Researcher: An aspartate sits between valines on a strand of our target, an N-acetyltransferase domain-containing protein, putting a negative charge in an otherwise greasy stretch. The binder is a nanobody, and numbering runs sequentially along each chain, not by an antibody scheme.

Target: MQKQRAAAGNSNRNPSRVATVQRGSGPGSVVLRRFDPSLDSYEQLTAMLHRAFAKLGMMGLNCLCVGQTSSATRKRARSGDCFVAVCGGEVVGTMTLYARDAESLCEHYRVENVATLRQFGVEPAWQSRGIGKSLIAFAEHWAATRGYAQLALDTPYPATHLLDFYRSQGFRMVDVMRFPDRDYDSAILSKPPVAARTLASWSRRLELPCPTFPRAA

Starting nanobody: EVQLQASGGGLVQAGGSLRLSCAASGSIISLLRMAWYRQSPGKERELVAKSFGDVKFYADSVKGRFTISNDAAKNTVDLQMNSLKPEDTAVYYCNAYARPKGLPPGQSQDVWGQGTQVTVSS

Backbone model:
């Protein structure tokens, strides 16, 4: 929420005035950076992923992130390039990016120059504030600067809200398949990545307002 | 159950054309993907083209020469093969990812048809 009407009693007619966004808990910005074990906790990341995927679990979908252990989270994160979105010292979003997966049962993931985005979640109290879109934009930058032709992911086919979200981000469905031990079809989504969205590095600070009243689960 | 029947193979001279057709039949609730694969002697089976509604994909070796089209009302998928080369000689297999009657949403299956031989003479 960067929409501030903070200019007191006056409209936005005076652009030379700098308005400070001040709400009870103090302002902060969201930082996108690599996961760092000296700063971050796989246990806390796992708990956040469980909360982020809880809606899918309530729909009866047995996605890995619904109930995976912290050991599984660590193994998955370490086999790729794990990024976090941090506000006020707390991780509010994450994703892990991977190069080609030559051993995947998914044919699209085996294609040369296809990168994948996995273990992607945003803390529920922070959803709908652009963090997910910012993580995807960074993932595109990451893939494009490394020469990948496609950035791909999978999501449950029955999760139409996620299909709609990814479609709004320019992804298109390229396959439908069922991974082992899943009780749902997975939609395989892909798009050509774009690097031109920002000139800043992947560690660029995002200017998003911190919430003044985080909703406890 | 769900069955696939492929047709249209045969012998053709290099530069010629063939049209393969694949029809899905049986008690089908949804038909999510239809595809054509091929297998040349001594090689692994490879994807040629696949269709998900209006979204289509082609192997690099056939782009611009082959066209996949589907008719959802008839549960068919066709492969128009133009400018055929001897390298296109293979057994062509139809494939579908379908949910037959009785399976819940999200519980689809891969179904394979019998192969049809395409031979391109030089």
């Amino acid at each position: 929420m960067q929409k501030q009407r903070a200019a007191a009693g006056n409209s936005n007619r005076n652009p030379s005035r700098v308005a400070t966004v001040q709400r009870g808990s103090g302002p902060g910005s969201v930082v996108l950076r690599r996961f760092d074990p000296s700063l971050d906790s796989y246990e806390q990341l796992t708990a956040m992923l469980h909360r982020a995927f809880a809606k899918l679990g309530m729909m009866g979908l047995n996605c890995l992130c619904v109930g995976q252990t912290s050991s599984a989270t660590r193994k998955r994160a370490r086999s790729g390039d794990c990024f976090v979105a941090v506000c006020g010292g707390e991780v509010v979003g994450t994703m892990t990016l991977y190069a080609r997966d030559a051993e995947s049962l998914c044919e699209h993931y085996r294609v040369e120059n296809v990168a994948t985005l996995r273990q992607f979640g945003v803390e529920p109290a922070w959803q709908s504030r652009g963090i997910g879109k910012s993580l995807i934009a960074f993932a595109e930058h990451w893939a494009a600067t490394r020469g990948y032709a496609q950035l791909a992911l999978d999501t449950p086919y029955p999760a139409t809200h996620l299909l709609d979200f990814y479609r709004s981000q320019g992804f298109r469905m390229v396959d439908v398949m069922r991974f082992p031990d899943r009780d749902y079809d997975s939609a395989i989504l892909s798009k050509p990545p774009v690097a031109a969205r920002t000139l800043a590095s992947w560690s660029r600070r995002l200017e998003l307002p911190c919430p003044t009243f985080p909703r406890a689960a | 159950e769900v069955q696939l029947q492929a047709s249209g193979g045969g012998l053709v001279q290099a530069g010629g054309s063939l049209r393969l057709s694949c029809a899905a039949s049986g008690s089908i609730i949804s038909l999510l993907r239809m595809a054509w694969y091929r297998q040349s002697p001594g090689k692994e089976r490879e994807l040629v083209a696949k269709s998900f509604g209006d979204v289509k994909f082609y192997a690099d070796s056939v782009k611009g020469r082959f066209t996949i089209s589907n008719d959802a009302a008839k549960n068919t998928v066709d492969l128009q093969m133009n400018s055929l080369k001897p390298e296109d000689t293979a057994v062509y297999y139809c494939n579908a990812y379908a949910r037959p009657k009785g399976l819940p949403p999200g519980q689809s299956q891969d179904v394979w048809g019998q192969g049809t031989q395409v031979t391109v003479s030089s």

How do they meet?

Modeller: All the structures and outcomes here are computed predictions, and none is a measurement. That aspartate is the target's D175, which forms salt bridges with the binder's R33 and K50. The binder's L32, F52, F57 and Y97 cover the surrounding strand, from V174 to M177. Its CDR3 residues G106, Q107 and S108 meet the target loop carrying R178 and D185, and its framework Y37 hydrogen-bonds to the target's E107.

Researcher: What does S108R do in the binder's CDR3?

Modeller: It gives a predicted loss. Serine hydrogen-bonds to the target's D185, and although arginine might seem a natural partner for an aspartate, this design cannot be placed with confidence. The longer side chain may simply not fit.

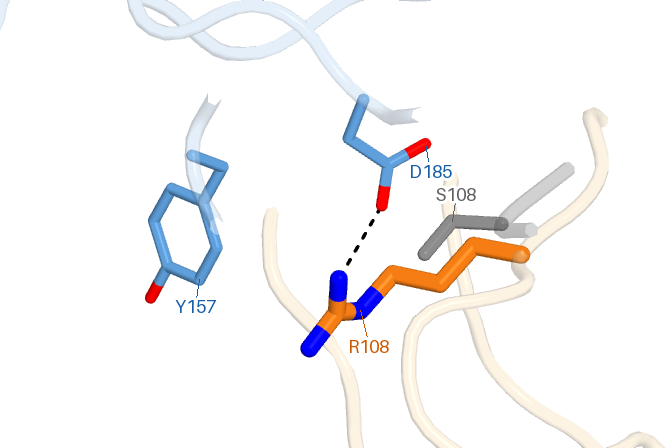
S108R near target Y157 and D185, with the old side chain gray, the new one orange and target residues blue. Each close-up shows one of several predicted models, with close polar atoms joined by dashes; only those that persist from model to model count as bonds in the text.

Researcher: And K50N, in CDR2?

Modeller: That is also a predicted loss against the starting design. Lysine pairs with the target's D175, whereas the asparagine design has no reliable placement. Being shorter and neutral, asparagine cannot replace the salt bridge.

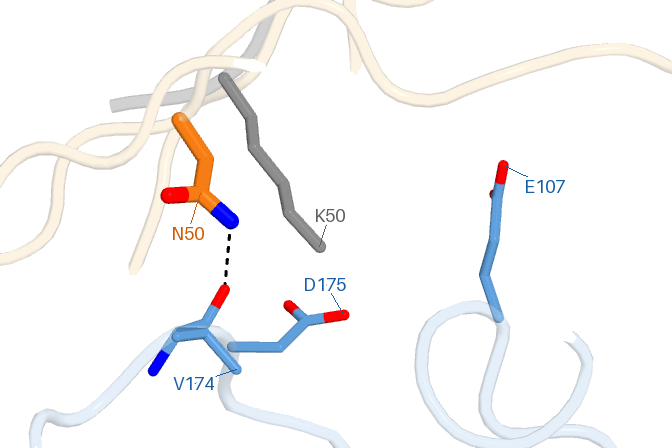
K50N with target E107, V174 and D175.

Researcher: What about F57N, further along CDR2?

Modeller: The prediction is a loss. Phenylalanine rests against the target's V174, and with asparagine the docking becomes uncertain. A small polar amide is probably poor cover for a hydrophobic valine.

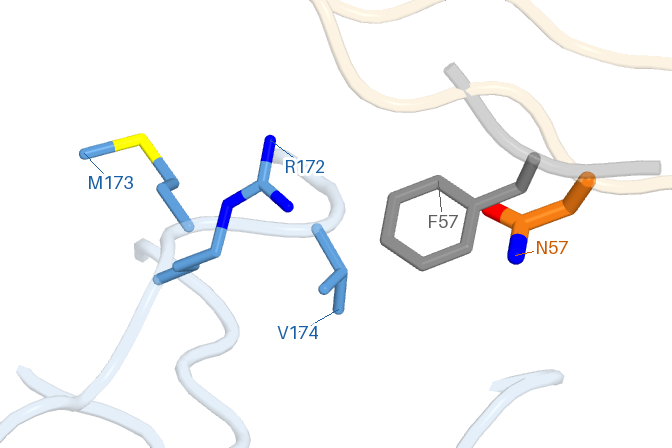
F57N beside target R172, M173 and V174.

Researcher: How does K50M fare?

Modeller: It comes out as a predicted loss, so the starting design remains the current lead. Methionine keeps much of lysine's length but has no charge to offer the target's D175, and no dependable arrangement emerges. Together with asparagine, this suggests that the positive charge matters.

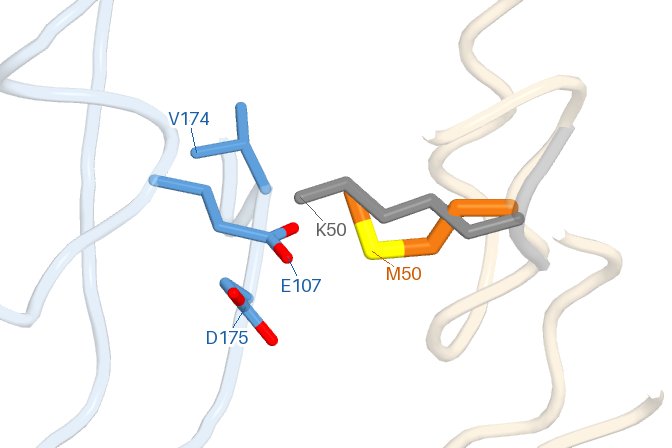
K50M laid onto the earlier design's pose, with target E107, V174 and D175.

Researcher: What happens with F52L, also in CDR2?

Modeller: A large predicted gain makes this the current lead. Leucine lies against the target's V174 and D175, just as phenylalanine does, so the contacts alone do not explain the difference. Perhaps the smaller side chain settles more comfortably against the strand.

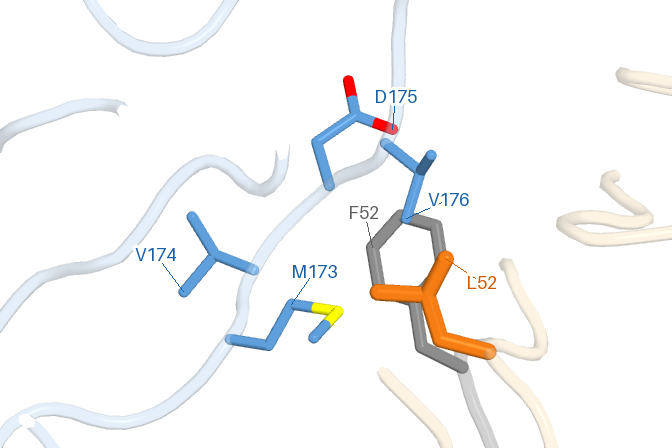
F52L alongside target M173, V174, D175 and V176.

Researcher: With L52 carried forward, what does R33Y do in CDR1?

Modeller: It brings a large predicted loss. In the current lead, arginine forms a salt bridge with the target's D175 and hydrogen-bonds to the backbone of V176. The tyrosine design finds no convincing position, plausibly because a neutral ring cannot do both jobs.

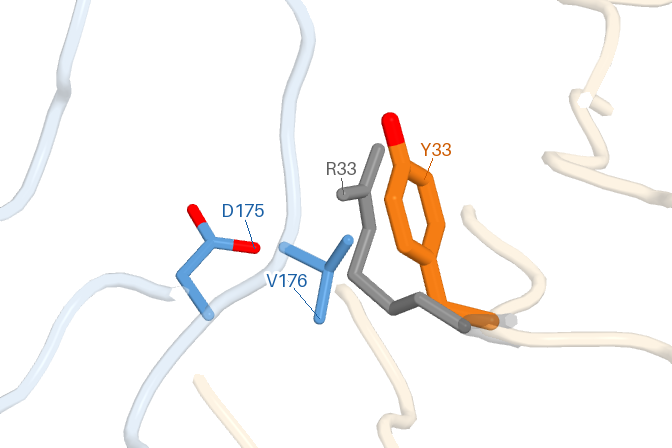
R33Y with target D175 and V176.

Researcher: And Y97F, in CDR3?

Modeller: This is a predicted gain, and it joins F52L in the current lead. Tyrosine contacts the target's V176, M177 and D185, with hydrogen bonds to D185 and the R178 backbone. Phenylalanine gives up those bonds but nestles against all of these residues. The binder's Q107 also gains contact with the target's D183, including a hydrogen bond to its backbone. The hydroxyl may cost more to bury than its bonds repay.

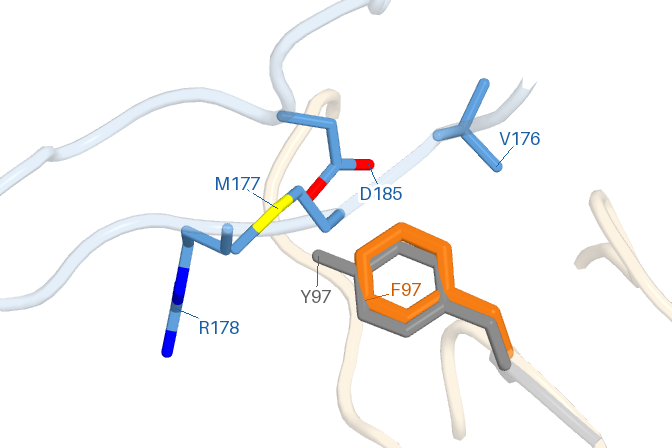
Y97F among target V176, M177, R178 and D185.

Researcher: How does S108L compare with that design?

Modeller: It shows a predicted loss. Serine's hydrogen bonds to the target's D185 give way to leucine packing against Y157 and D185, and the binder shifts. Its K50 and D54 gain salt bridges to the target's E107 and R172, respectively, but its Y37 leaves E107 and K50 loses a hydrogen bond to the target's V174 backbone. New salt bridges need not mean a better interface.

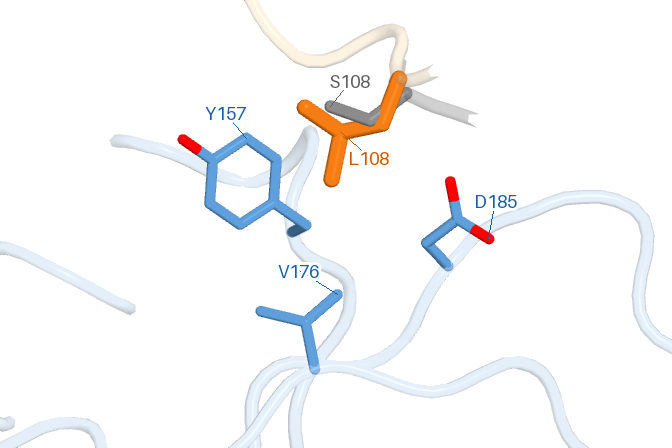
S108L with target Y157, V176 and D185, the old binder laid onto the new pose.

Researcher: What does F97I give?

Modeller: A large loss is predicted. The ring spans the target's V176, M177, R178 and D185, while isoleucine only grazes V176. The binder's R33 picks up packing against the target's D175, but that apparently cannot compensate.

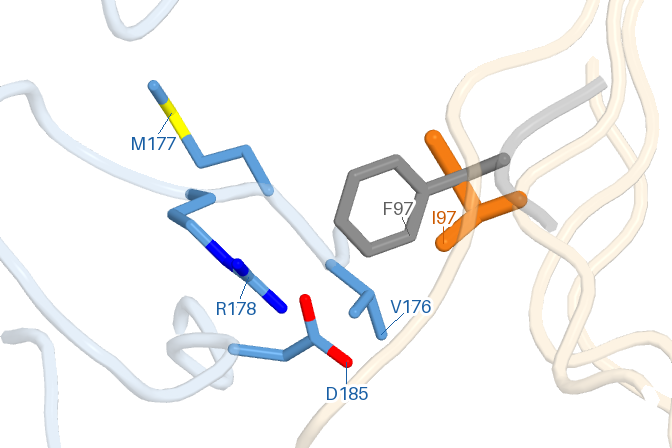
F97I near target V176, M177, R178 and D185.

Researcher: And F97L?

Modeller: Again, a large predicted loss. Of the ring's partners, leucine keeps only the target's V176, although the binder's S108 adds a backbone hydrogen bond to the target's R178. Hydrophobicity alone seems insufficient here without the breadth of an aromatic ring.

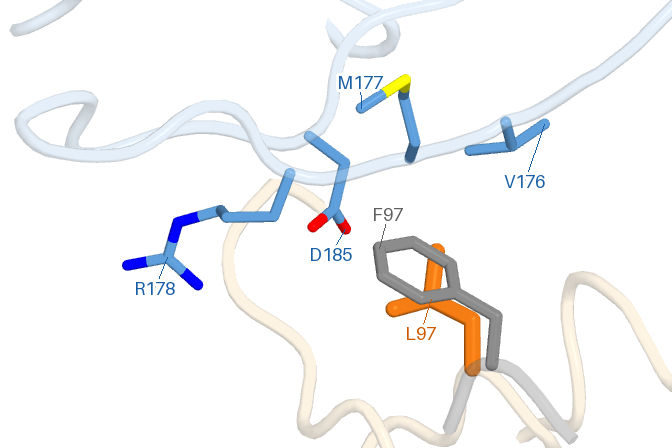
F97L with target V176, M177, R178 and D185.

Researcher: Over in CDR1, what comes of L32V?

Modeller: The predicted loss is large. Leucine touches the target's Y157 and V176, but valine reaches only V176, and the binder's Q107 stops packing against the target's D183. Valine is probably too short to bridge the patch.

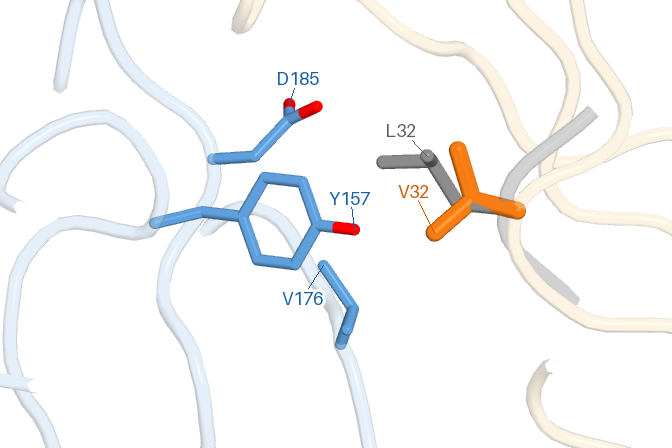
L32V beside target Y157, V176 and D185.

Researcher: What does K50N do now that L52 and F97 are in place?

Modeller: On this background it is a large predicted loss. Lysine's salt bridge to the target's D175 and hydrogen bond to the V174 backbone disappear. The binder docks differently, with asparagine bonding to the backbone of the target's G57. That suggests lysine helps set the orientation.

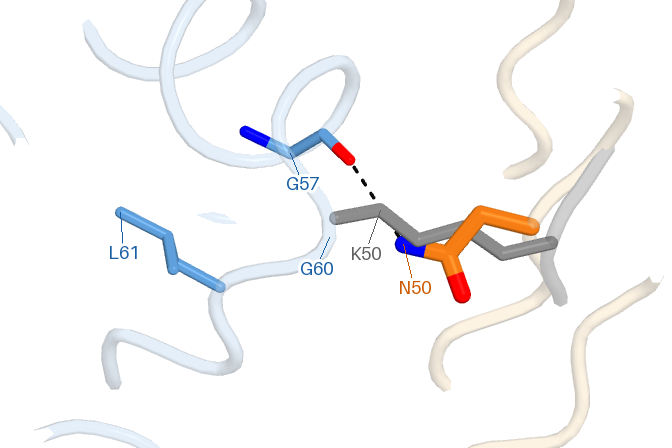
K50N with target G57, G60 and L61, the old binder laid onto the new pose.

Researcher: How about R33V?

Modeller: That design suffers a large predicted loss. Valine's side chain can reproduce neither arginine's salt bridge to the target's D175 nor its bond to the V176 backbone, and the binder's position is left unresolved. As with tyrosine, the missing charged group is the likely cause.

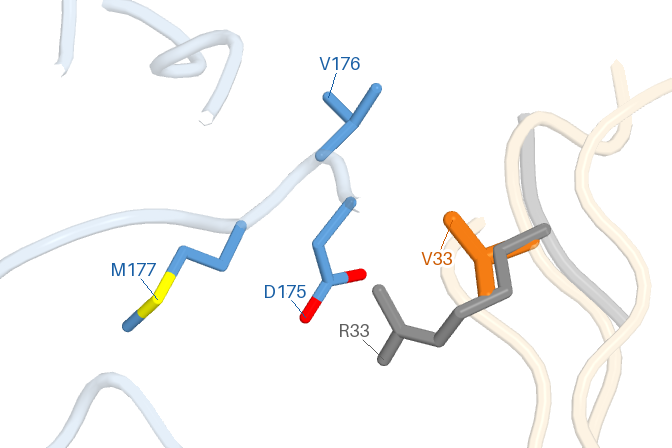
R33V near target D175, V176 and M177.

Researcher: What is the outcome for L32H?

Modeller: It too is a large predicted loss. Histidine retains leucine's contacts with the target's Y157 and V176, but the binder's Q107 loses its packing and hydrogen bond with the target's D183. The local contacts leave the result unexplained, though a polar ring may suit this hydrophobic patch poorly.

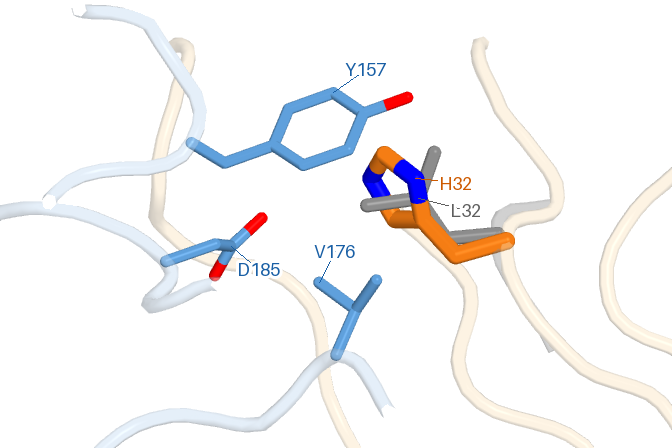
L32H with target Y157, V176 and D185.

Researcher: And G106N, in CDR3?

Modeller: The change earns a predicted gain and is carried into the current lead. Asparagine preserves glycine's backbone-to-backbone hydrogen bond with the target's D185 and adds packing against P158. Meanwhile the target's R178 trades a hydrogen bond with the binder's Q107 for one with the S108 backbone. Reaching surface that glycine leaves uncovered may account for the improvement.

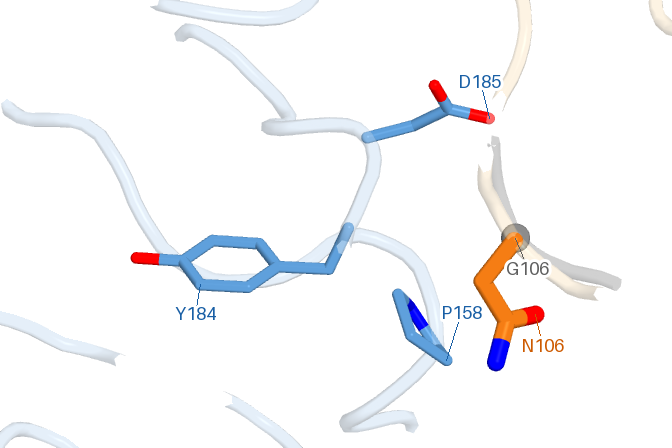
G106N beside target P158, Y184 and D185.

Researcher: What does Q107F do next door?

Modeller: It leads to a predicted loss. Both side chains lie against the target's R178 and D183, but phenylalanine lacks glutamine's hydrogen bond to the D183 backbone. This polar loop seems to reward hydrogen bonding over extra bulk.

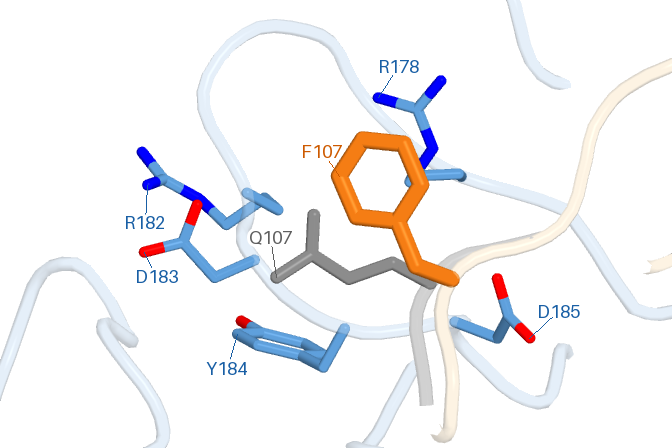
Q107F with target R178, R182, D183, Y184 and D185.

Researcher: How does S108N turn out?

Modeller: As a predicted loss. The backbone still bonds to the target's R178 and D185, but serine's side-chain hydrogen bond to D185 becomes simple packing. Since arginine and leucine also fall short, a small hydroxyl appears to be the best fit among those tried.

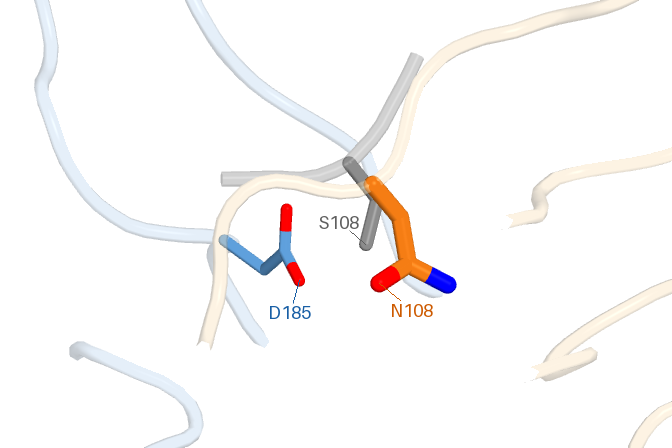
S108N next to target D185.

Researcher: And F97D?

Modeller: The result is a large predicted loss. The ring's packing against the target's V176, M177, R178 and D185 vanishes, aspartate makes no lasting contact, and the binder adopts another orientation. A small acid probably leaves the surface uncovered and may be repelled by D185.

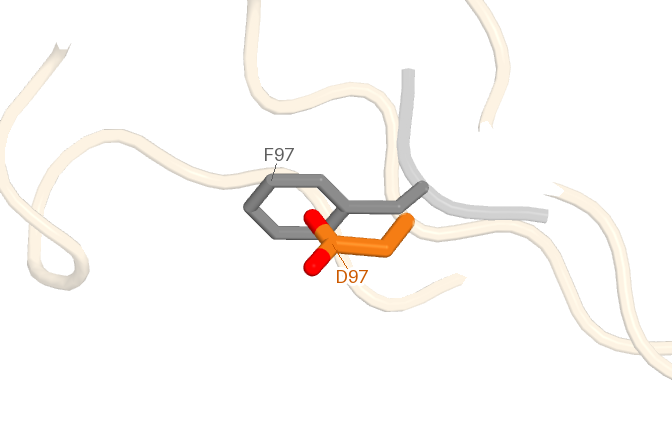
F97D with the old binder laid onto the new pose and no target residue close enough to draw.

Researcher: Which design is best overall?

Modeller: The one carrying F52L/Y97F/G106N, a large predicted gain over the start, with a confidently modelled interface.

Final nanobody: EVQLQASGGGLVQAGGSLRLSCAASGSIISLLRMAWYRQSPGKERELVAKSLGDVKFYADSVKGRFTISNDAAKNTVDLQMNSLKPEDTAVYYCNAFARPKGLPPNQSQDVWGQGTQVTVSS

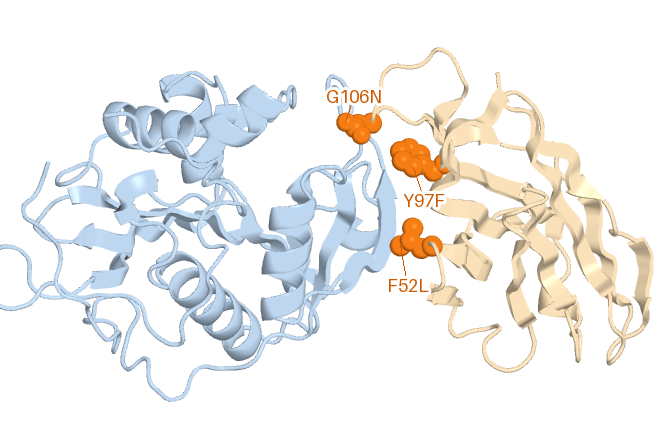
The whole final complex, with the target pale blue, the binder pale orange and the side chains changed by F52L/Y97F/G106N as orange spheres.

Researcher: So what does this target want from a binder?

Modeller: The predictions favor positive charge at the target's D175, supplied by the binder's R33 and K50, which also bond to the strand's backbone. Around that they favor closely fitted hydrophobic side chains: the binder's L32 across the target's Y157 and V176, leucine over phenylalanine at binder position 52, and F57 against the target's V174. Binder position 97 does best with an aromatic ring lacking a hydroxyl.

Along the target's loops, the preference turns polar. The binder's N106 reaches P158 while keeping its backbone bond to D185, Q107 bonds to the D183 backbone, and S108 offers D185 a small hydroxyl. The binder's Y37 keeps its bond to the target's E107, though no change tests it directly.

On the binder, the predictions argue against removing the charge at 33 or 50, putting shorter or polar residues at 32, placing a small amide at 57, giving up the ring at 97, swapping the amide at 107 for a hydrophobic ring, or enlarging 108.